Mutations in a minibinder directed at a Bacillota ATP-binding protein

Target, an ATP-binding protein from Bacillota (possibly a single domain): MMICEVDDFRALKAALERMCAALERDAVPENAVFDCKLVASELLSNALRYGGGHAAFAAEKQGGEVVIRVRCANNFRPPDRVECSAVDAECGRGLFLVDALSASRTYSEEDGICVIVRIF

Starting binder, 90 residues: MTVEEQFEKALAELLWEFEHLKKTHKIADWKFKRIVKAIISGKTSDEDLEFQVDVYEELVKRNPVLSKQLPEQLRKVADLAIEVRRERRQ

This is the structural model for those sequences.
């Protein structure tokens, strides 16, 4: 399991590298590690841009899935579903990519955003 | 040619290339458009922009049906945008 705090872009890059290394050590397939990287990068970028400039970040392999958690400083509640068919690239603040790559996305005030990425 | 003129030319070439490619990967196309919008708006930090281009390049690399020329052109435009920003801060 990997846990850290992210409060600037340099910390964001370091956190993603740590997550990828941890997942690789846990024998997560390369394609799933990359999907996790894409998902986490969008969630953490949102936290820095819109979530108060700080995030608690965790990632862990749990059986056939990777569980990614991001909790923002300001408890911003994300939209439940995002469709970006209408061309606006800022629609959903990057959640289109997250929803496209994940098996599920949930939210709670205590844990923030929780995303499940399947290992295949 | 000034850095600003180089940027404008490179951006025009990039957009022309994107418009004339068949769009076969919805996530990659969405990511490309998001990065271009960030470049034009100027609201994304240099480090965030560089990272977003890195992510796009990796996405294209892992999907061999995608154009390999487009990430190179995007990197060029992003680098020029950063240089223009540095000149304007002087």
């Amino acid at each position: 399991m990997m846990i850290c705090e992210v409060d600037d872009f340099r910390a964001l890059k370091a956190a993603l590298e740590r997550m990828c290394a941890a997942l690789e050590r846990d024998a997560v397939p390369e394609n799933a590690v990359f999907d996790c990287k894409l998902v986490a990068s969008e969630l953490l970028s949102n936290a820095l841009r819109y979530g108060g400039g700080h995030a608690a970040f965790a990632a862990e392999k749990q059986g056939g899935e990777v569980v990614i958690r991001v909790r923002c400083a300001n408890n911003f509640r994300p939209p439940d579903r995002v469709e970006c068919s209408a061309v606006d690239a800022e629609c959903g603040r990057g959640l289109f990519l997250v929803d496209a790559l994940s098996a599920s996305r949930t939210y709670s005030e205590e844990d923030g955003i929780c995303v499940i990425v399947r290992i295949f | 040619m000034t850095v600003e003129e180089q940027f404008e030319k490179a951006l025009a070439e990039l957009l022309w290339e994107f418009e004339h490619l068949k769009k076969t990967h919805k996530i990659a196309d969405w990511k490309f458009k998001r990065i271009v919008k960030a470049i034009i708006s100027g609201k994304t930090s240099d480090e965030d922009l560089e990272f977003q281009v890195d992510v796009y390049e990796e996405l294209v690399k892992r999907n061999p049906v995608l154009s390999k020329q487009l990430p190179e052109q995007l990197r060029k435009v992003a680098d020029l945008a950063i240089e223009v920003r540095r000149e304007r801060r002087q």

The target site was mainly helical. It included the nonpolar residues Phe9, Leu12, Leu16, Phe34, Leu38, Phe96, Leu97, Ala100 and Leu101, the polar or charged Asn31, Lys37, Ser41, Glu42, Ser45 and Arg49, and loop residues Arg93 and Gly94. All structures and binding effects were computed from modelled interfaces, and none was measured. Each mutant was compared with the working design, the best binder up to that point. This was initially the starting sequence, which could not be placed reliably on the target.

1. Engineered into the working design, R34Y (helix 2) and L59W (helix 3) loosened predicted binding. Both introduced aromatic rings, but the binder's placement remained uncertain, so no contact could account for the decline.

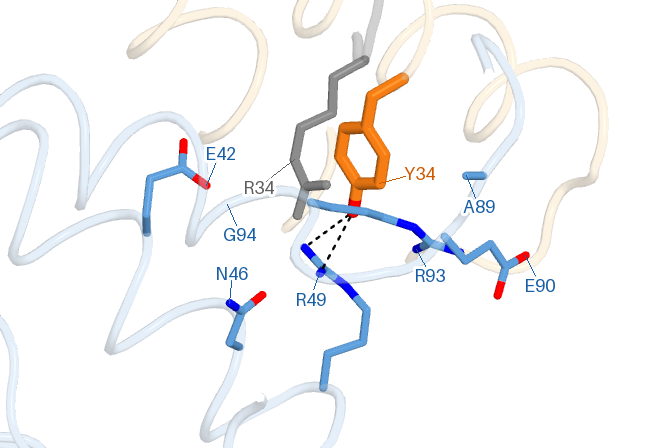
R34Y near target Glu42, Arg49 and Arg93, with the old side chain gray, the new one orange and target residues blue. In every panel, a dashed line is a polar contact in that particular model; some don't hold up in repeat predictions, and the text doesn't count them.

2. Carrying K33I and R34I, the binder was expected to attach less firmly. Exchanging two positive charges on helix 2 for branched hydrocarbon side chains left it without a dependable binding mode.

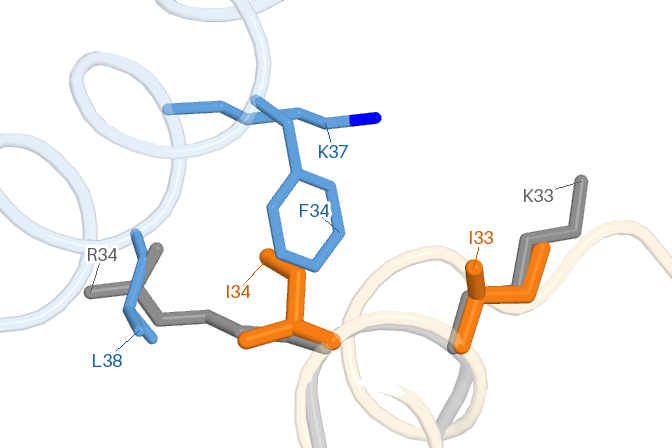
K33I and R34I with target Phe34, Lys37 and Leu38, the old binder overlaid on the new pose.

3. The K37Y and E58F changes hurt modelled binding. Aromatic rings replaced charged groups on helices 2 and 3, and the complex was again too uncertain to interpret.

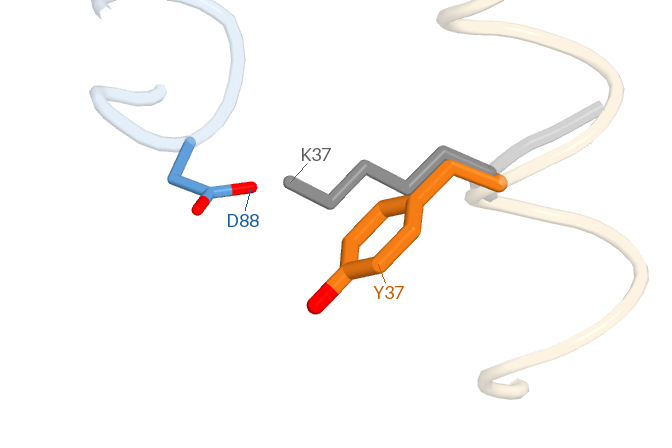
K37Y with target Asp88, the old binder overlaid on the new pose.

4. The predicted outcome of I27W for engagement of the target was a loss. Neither isoleucine nor the bulkier tryptophan gave helix 2 a reliable position, and the starting sequence remained the working design.

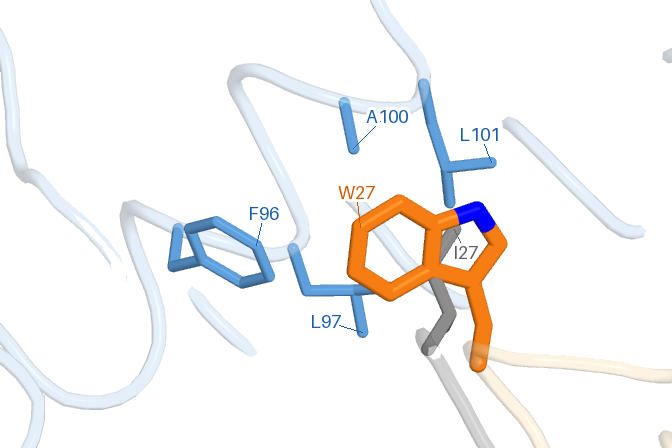
I27W beside target Phe96, Leu97, Ala100 and Leu101.

5. Introduced alone, R34D greatly tightened predicted binding and was carried forward. The binder now adopted a credible pose, although its Asp34 made no persistent target contact. Reversing the charge may have suited the nearby target Arg49 and Arg93. Simply removing the arginine seemed insufficient, since the mutants with tyrosine or isoleucine here had declined, albeit alongside second mutations.

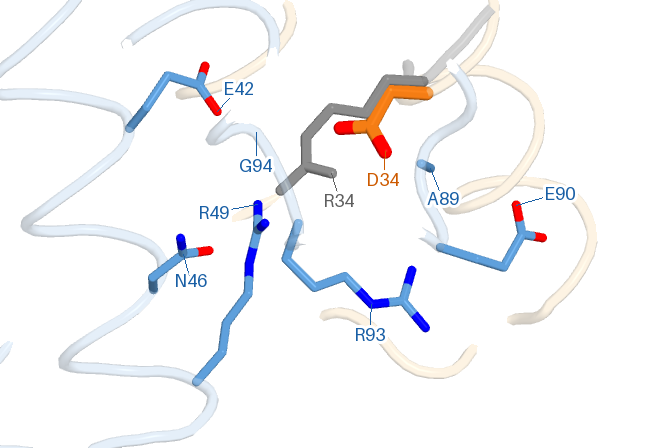
R34D near target Glu42, Arg49, Glu90 and Arg93.

6. With D48W and F51I on helix 3, the binder was predicted to attach far less firmly. Its Asp48 had rested against target Phe9 and formed a salt bridge with Arg49, while its Phe51 had nestled among target Phe9, Leu12, Leu16 and Ser41. The mutant had no reliable pose, plausibly through loss of the charge pair, the ring or both.

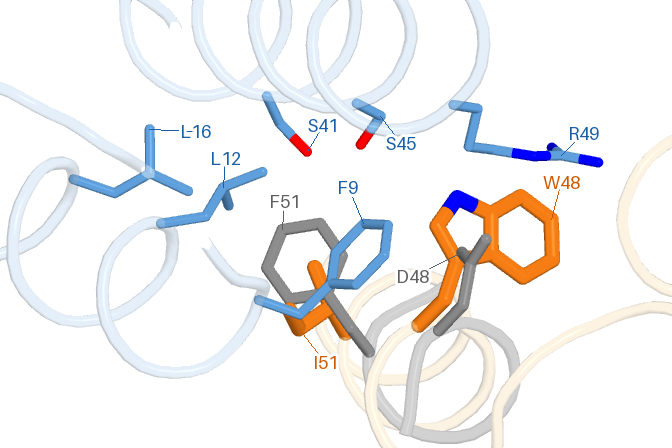
D48W and F51I with target Phe9, Leu12, Leu16, Ser41 and Arg49.

7. The K26A and R62H changes helped predicted binding, and both were kept. Binder position 26 gave up its contact with target Phe96. On helix 3, His62 lay against target Phe34, as the arginine had, but lacked the salt bridge to Glu30. Elsewhere, binder Trp16 reached target Phe120, binder His20 hydrogen-bonded to target Asp35, and binder Glu58 left target Phe34. These new contacts may have offset the losses, but neither mutation could be credited alone.

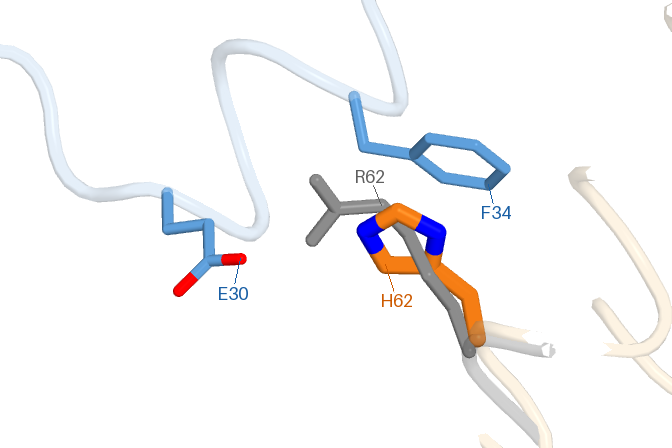
R62H beside target Glu30 and Phe34.

8. The computed outcome of E17A and F51Y was a large loss. Alanine on helix 1 removed a hydrogen bond to target Asn31. Binder Tyr51 retained target Phe9, Leu12 and Lys13 and hydrogen-bonded to Ser41, but lost Leu16, and binder His62 parted from target Phe34. The hydroxyl may have fitted poorly in this mostly nonpolar pocket, although E17A could also have been responsible.

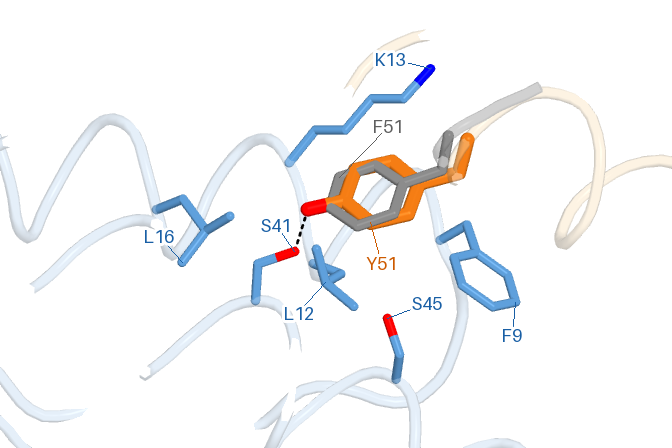
F51Y among target Phe9, Leu12, Lys13, Leu16 and Ser41.

9. Built into the working design, D48F and H62I markedly loosened modelled binding. Binder Phe48 touched target Phe9 and Arg49 but could not form the salt bridge, and binder Gln52 lost its hydrogen bond to target Ser45. Ile62 still met target Phe34. As in mutant 6, an aromatic ring seemed a poor substitute for the acid at position 48, though neither mutant isolated that change.

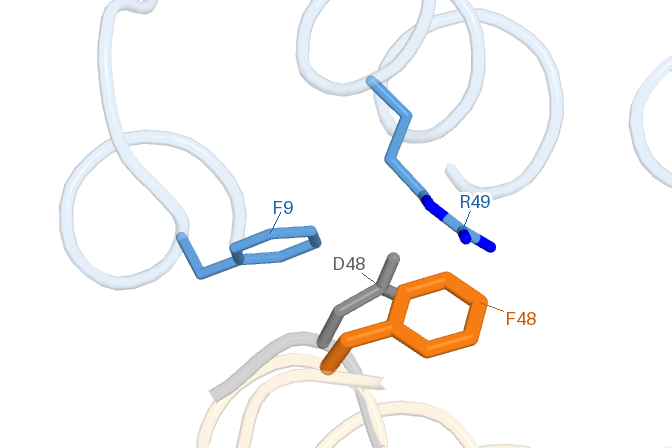
D48F with target Phe9 and Arg49.

10. Bearing K33L and E47D, the binder was expected to attach much more firmly, and this became the working design. Binder position 33 had no lasting target contact before or after, and the shorter Asp47 on helix 3 lay against target Phe9 as the glutamate had. The contacts gained by binder Trp16 and His20 in mutant 7 disappeared. The interface contacts did not explain the improvement.

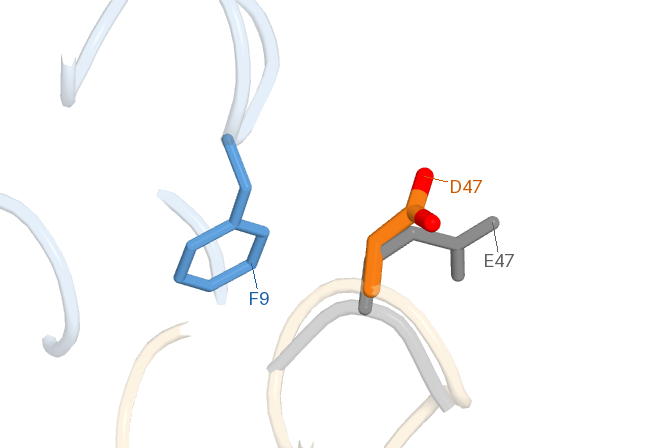
E47D beside target Phe9.

11. The W30A change severely hurt predicted binding. From helix 2, binder Trp30 had covered target Gly94 and Phe96, whereas alanine only grazed Arg93 and Leu97. Glycine has no side chain, so it probably left room for the broad indole ring to lie close, a space that a methyl group could not fill. Renewed contacts from binder Trp16 and His20 did not compensate.

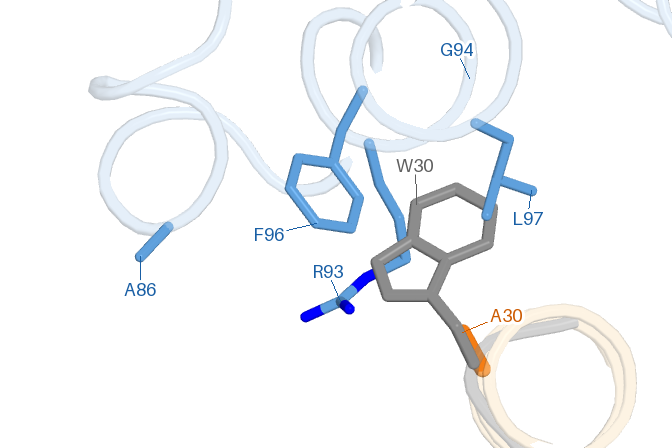
W30A with target Arg93, Gly94, Phe96 and Leu97.

12. For D34Y, the modelled outcome was a large loss. In the working design, binder Asp34 had by now formed a salt bridge with target Arg93. Tyrosine instead leaned on Arg93 and hydrogen-bonded to Arg49, while binder Glu58 regained target Phe34. This single mutation suggested that negative charge served better near these arginines than a neutral ring, even one that reached both.

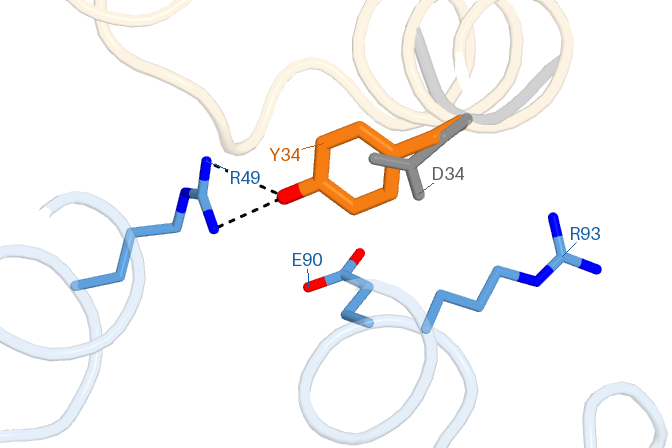
D34Y with target Arg49, Glu90 and Arg93.

13. Added to the working design, W30A and V65K sharply loosened computed binding. Binder Ala30 again lost target Gly94 and Phe96 and merely brushed Arg93. Loop position 65 made no stable target contact with either side chain. Binder Lys23 gained a hydrogen bond to the backbone of target Ala100, but given mutant 11, the missing tryptophan was probably enough to explain the decline.

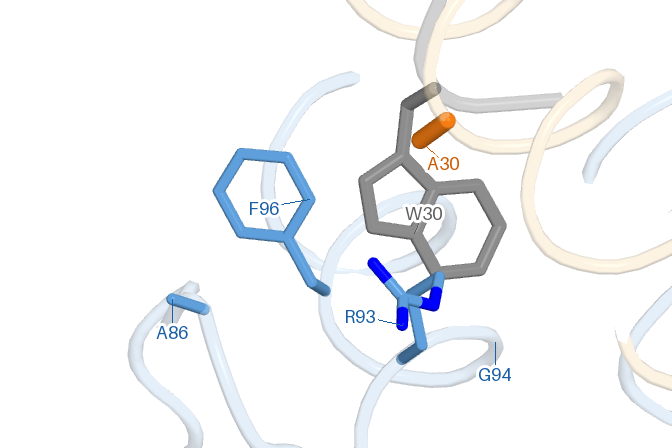
W30A with target Ala86, Arg93, Gly94 and Phe96.

14. Carrying W30M and H62I, the binder was predicted to hold far less firmly. Its Met30 kept target Phe96 and reached Cys84 but left Gly94. Its Ile62 kept target Phe34 but could not make the hydrogen bond that His62 now formed with Asn31. Both replacements preserved nonpolar contact while sacrificing a specific interaction, and either could have mattered. Added contacts from binder Trp16 and His20 again brought no rescue.

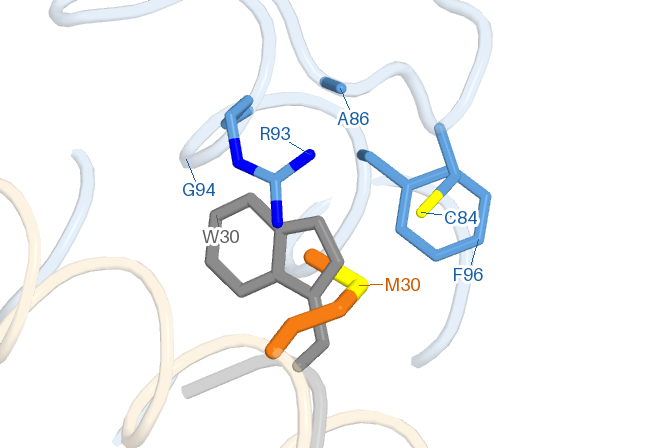
W30M with target Cys84, Gly94 and Phe96.

15. The I27A and W30Y changes greatly hurt expected binding. Binder Ile27 had fitted against target Leu97, Ala100 and Leu101, whereas alanine only skimmed Phe96 and Leu97. Binder Tyr30 touched target Phe96 and Cys84, hydrogen-bonding to the latter's backbone, but missed Gly94. Binder Asp47 also left target Phe9. The hydrogen bond apparently could not repay the reduced coverage of this nonpolar patch.

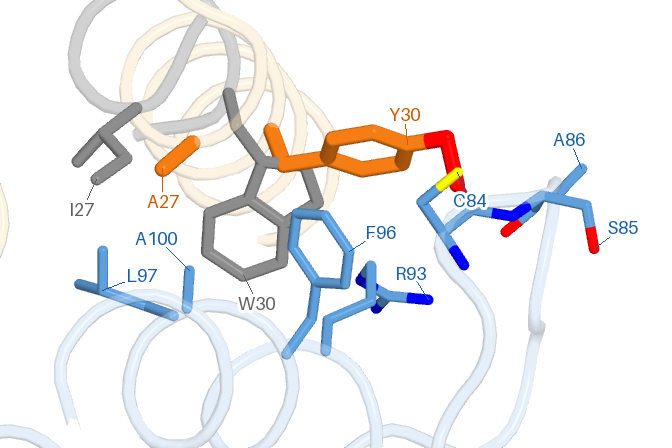
I27A and W30Y with target Cys84, Phe96, Leu97 and Ala100.

16. The predicted result of K43L and Q52L was a large loss, and the binder no longer settled into a reliable pose. Its loop residue Lys43 had only just reached target Glu90, while its Gln52 on helix 3 had hydrogen-bonded to target Ser45. Leucine could not supply that bond, a plausible cause, although the two mutations were not separated.

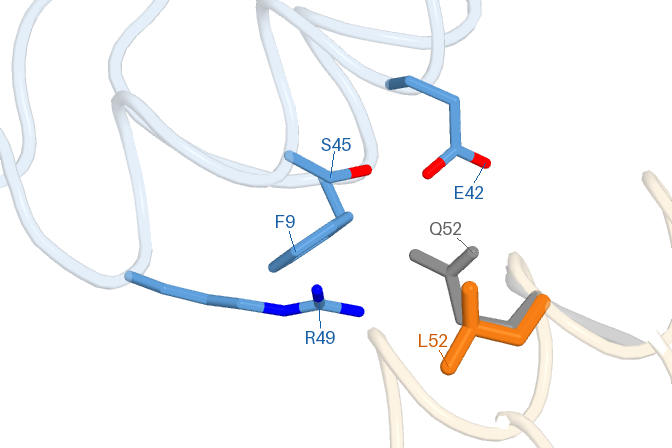
Q52L with target Phe9, Glu42, Ser45 and Arg49, the mutant overlaid on the earlier design's pose.

The best design overall was mutant 10, which carried K26A, K33L, R34D, E47D and R62H. It had a confidently modelled interface and was predicted to bind far better than the starting sequence.

Final binder: MTVEEQFEKALAELLWEFEHLKKTHAIADWKFLDIVKAIISGKTSDDDLEFQVDVYEELVKHNPVLSKQLPEQLRKVADLAIEVRRERRQ

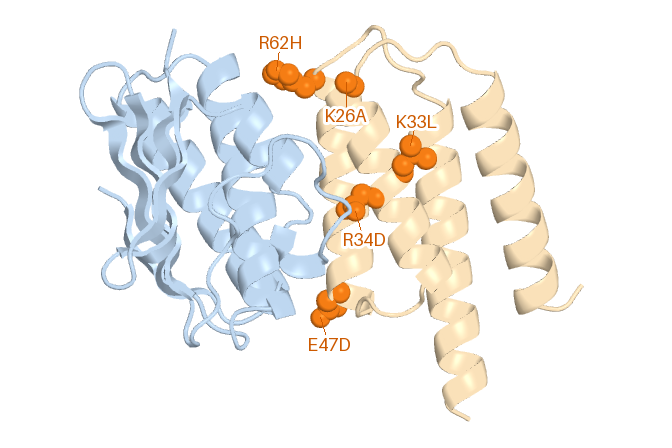
The final complex, with the target pale blue, the binder pale orange and side chains that differ from the start as orange spheres.

The predictions favored a binder that covered two nonpolar patches and matched the charges between them. On helix 2, they favored tryptophan at position 30 over target Gly94 and Phe96, and isoleucine at 27 against target Leu97, Ala100 and Leu101. On helix 3, they favored phenylalanine at 51 among target Phe9, Leu12, Leu16 and Ser41, with binder Leu59 on target Leu38 and binder Asp47 on target Phe9.

Among polar positions, the models preferred aspartate at 34 and 48, facing target Arg93 and Arg49 respectively, glutamine at 52 for target Ser45, and histidine at 62 for target Asn31 and Phe34. Binder Lys31 and Glu58 added salt bridges to target Glu42 and Lys37. Single mutations directly supported Trp30 and Asp34, while the other preferences rested on paired mutations or contacts alone. The predictions disfavored arginine at 34, smaller side chains at 30, and nonpolar or aromatic replacements for residues that formed these polar contacts.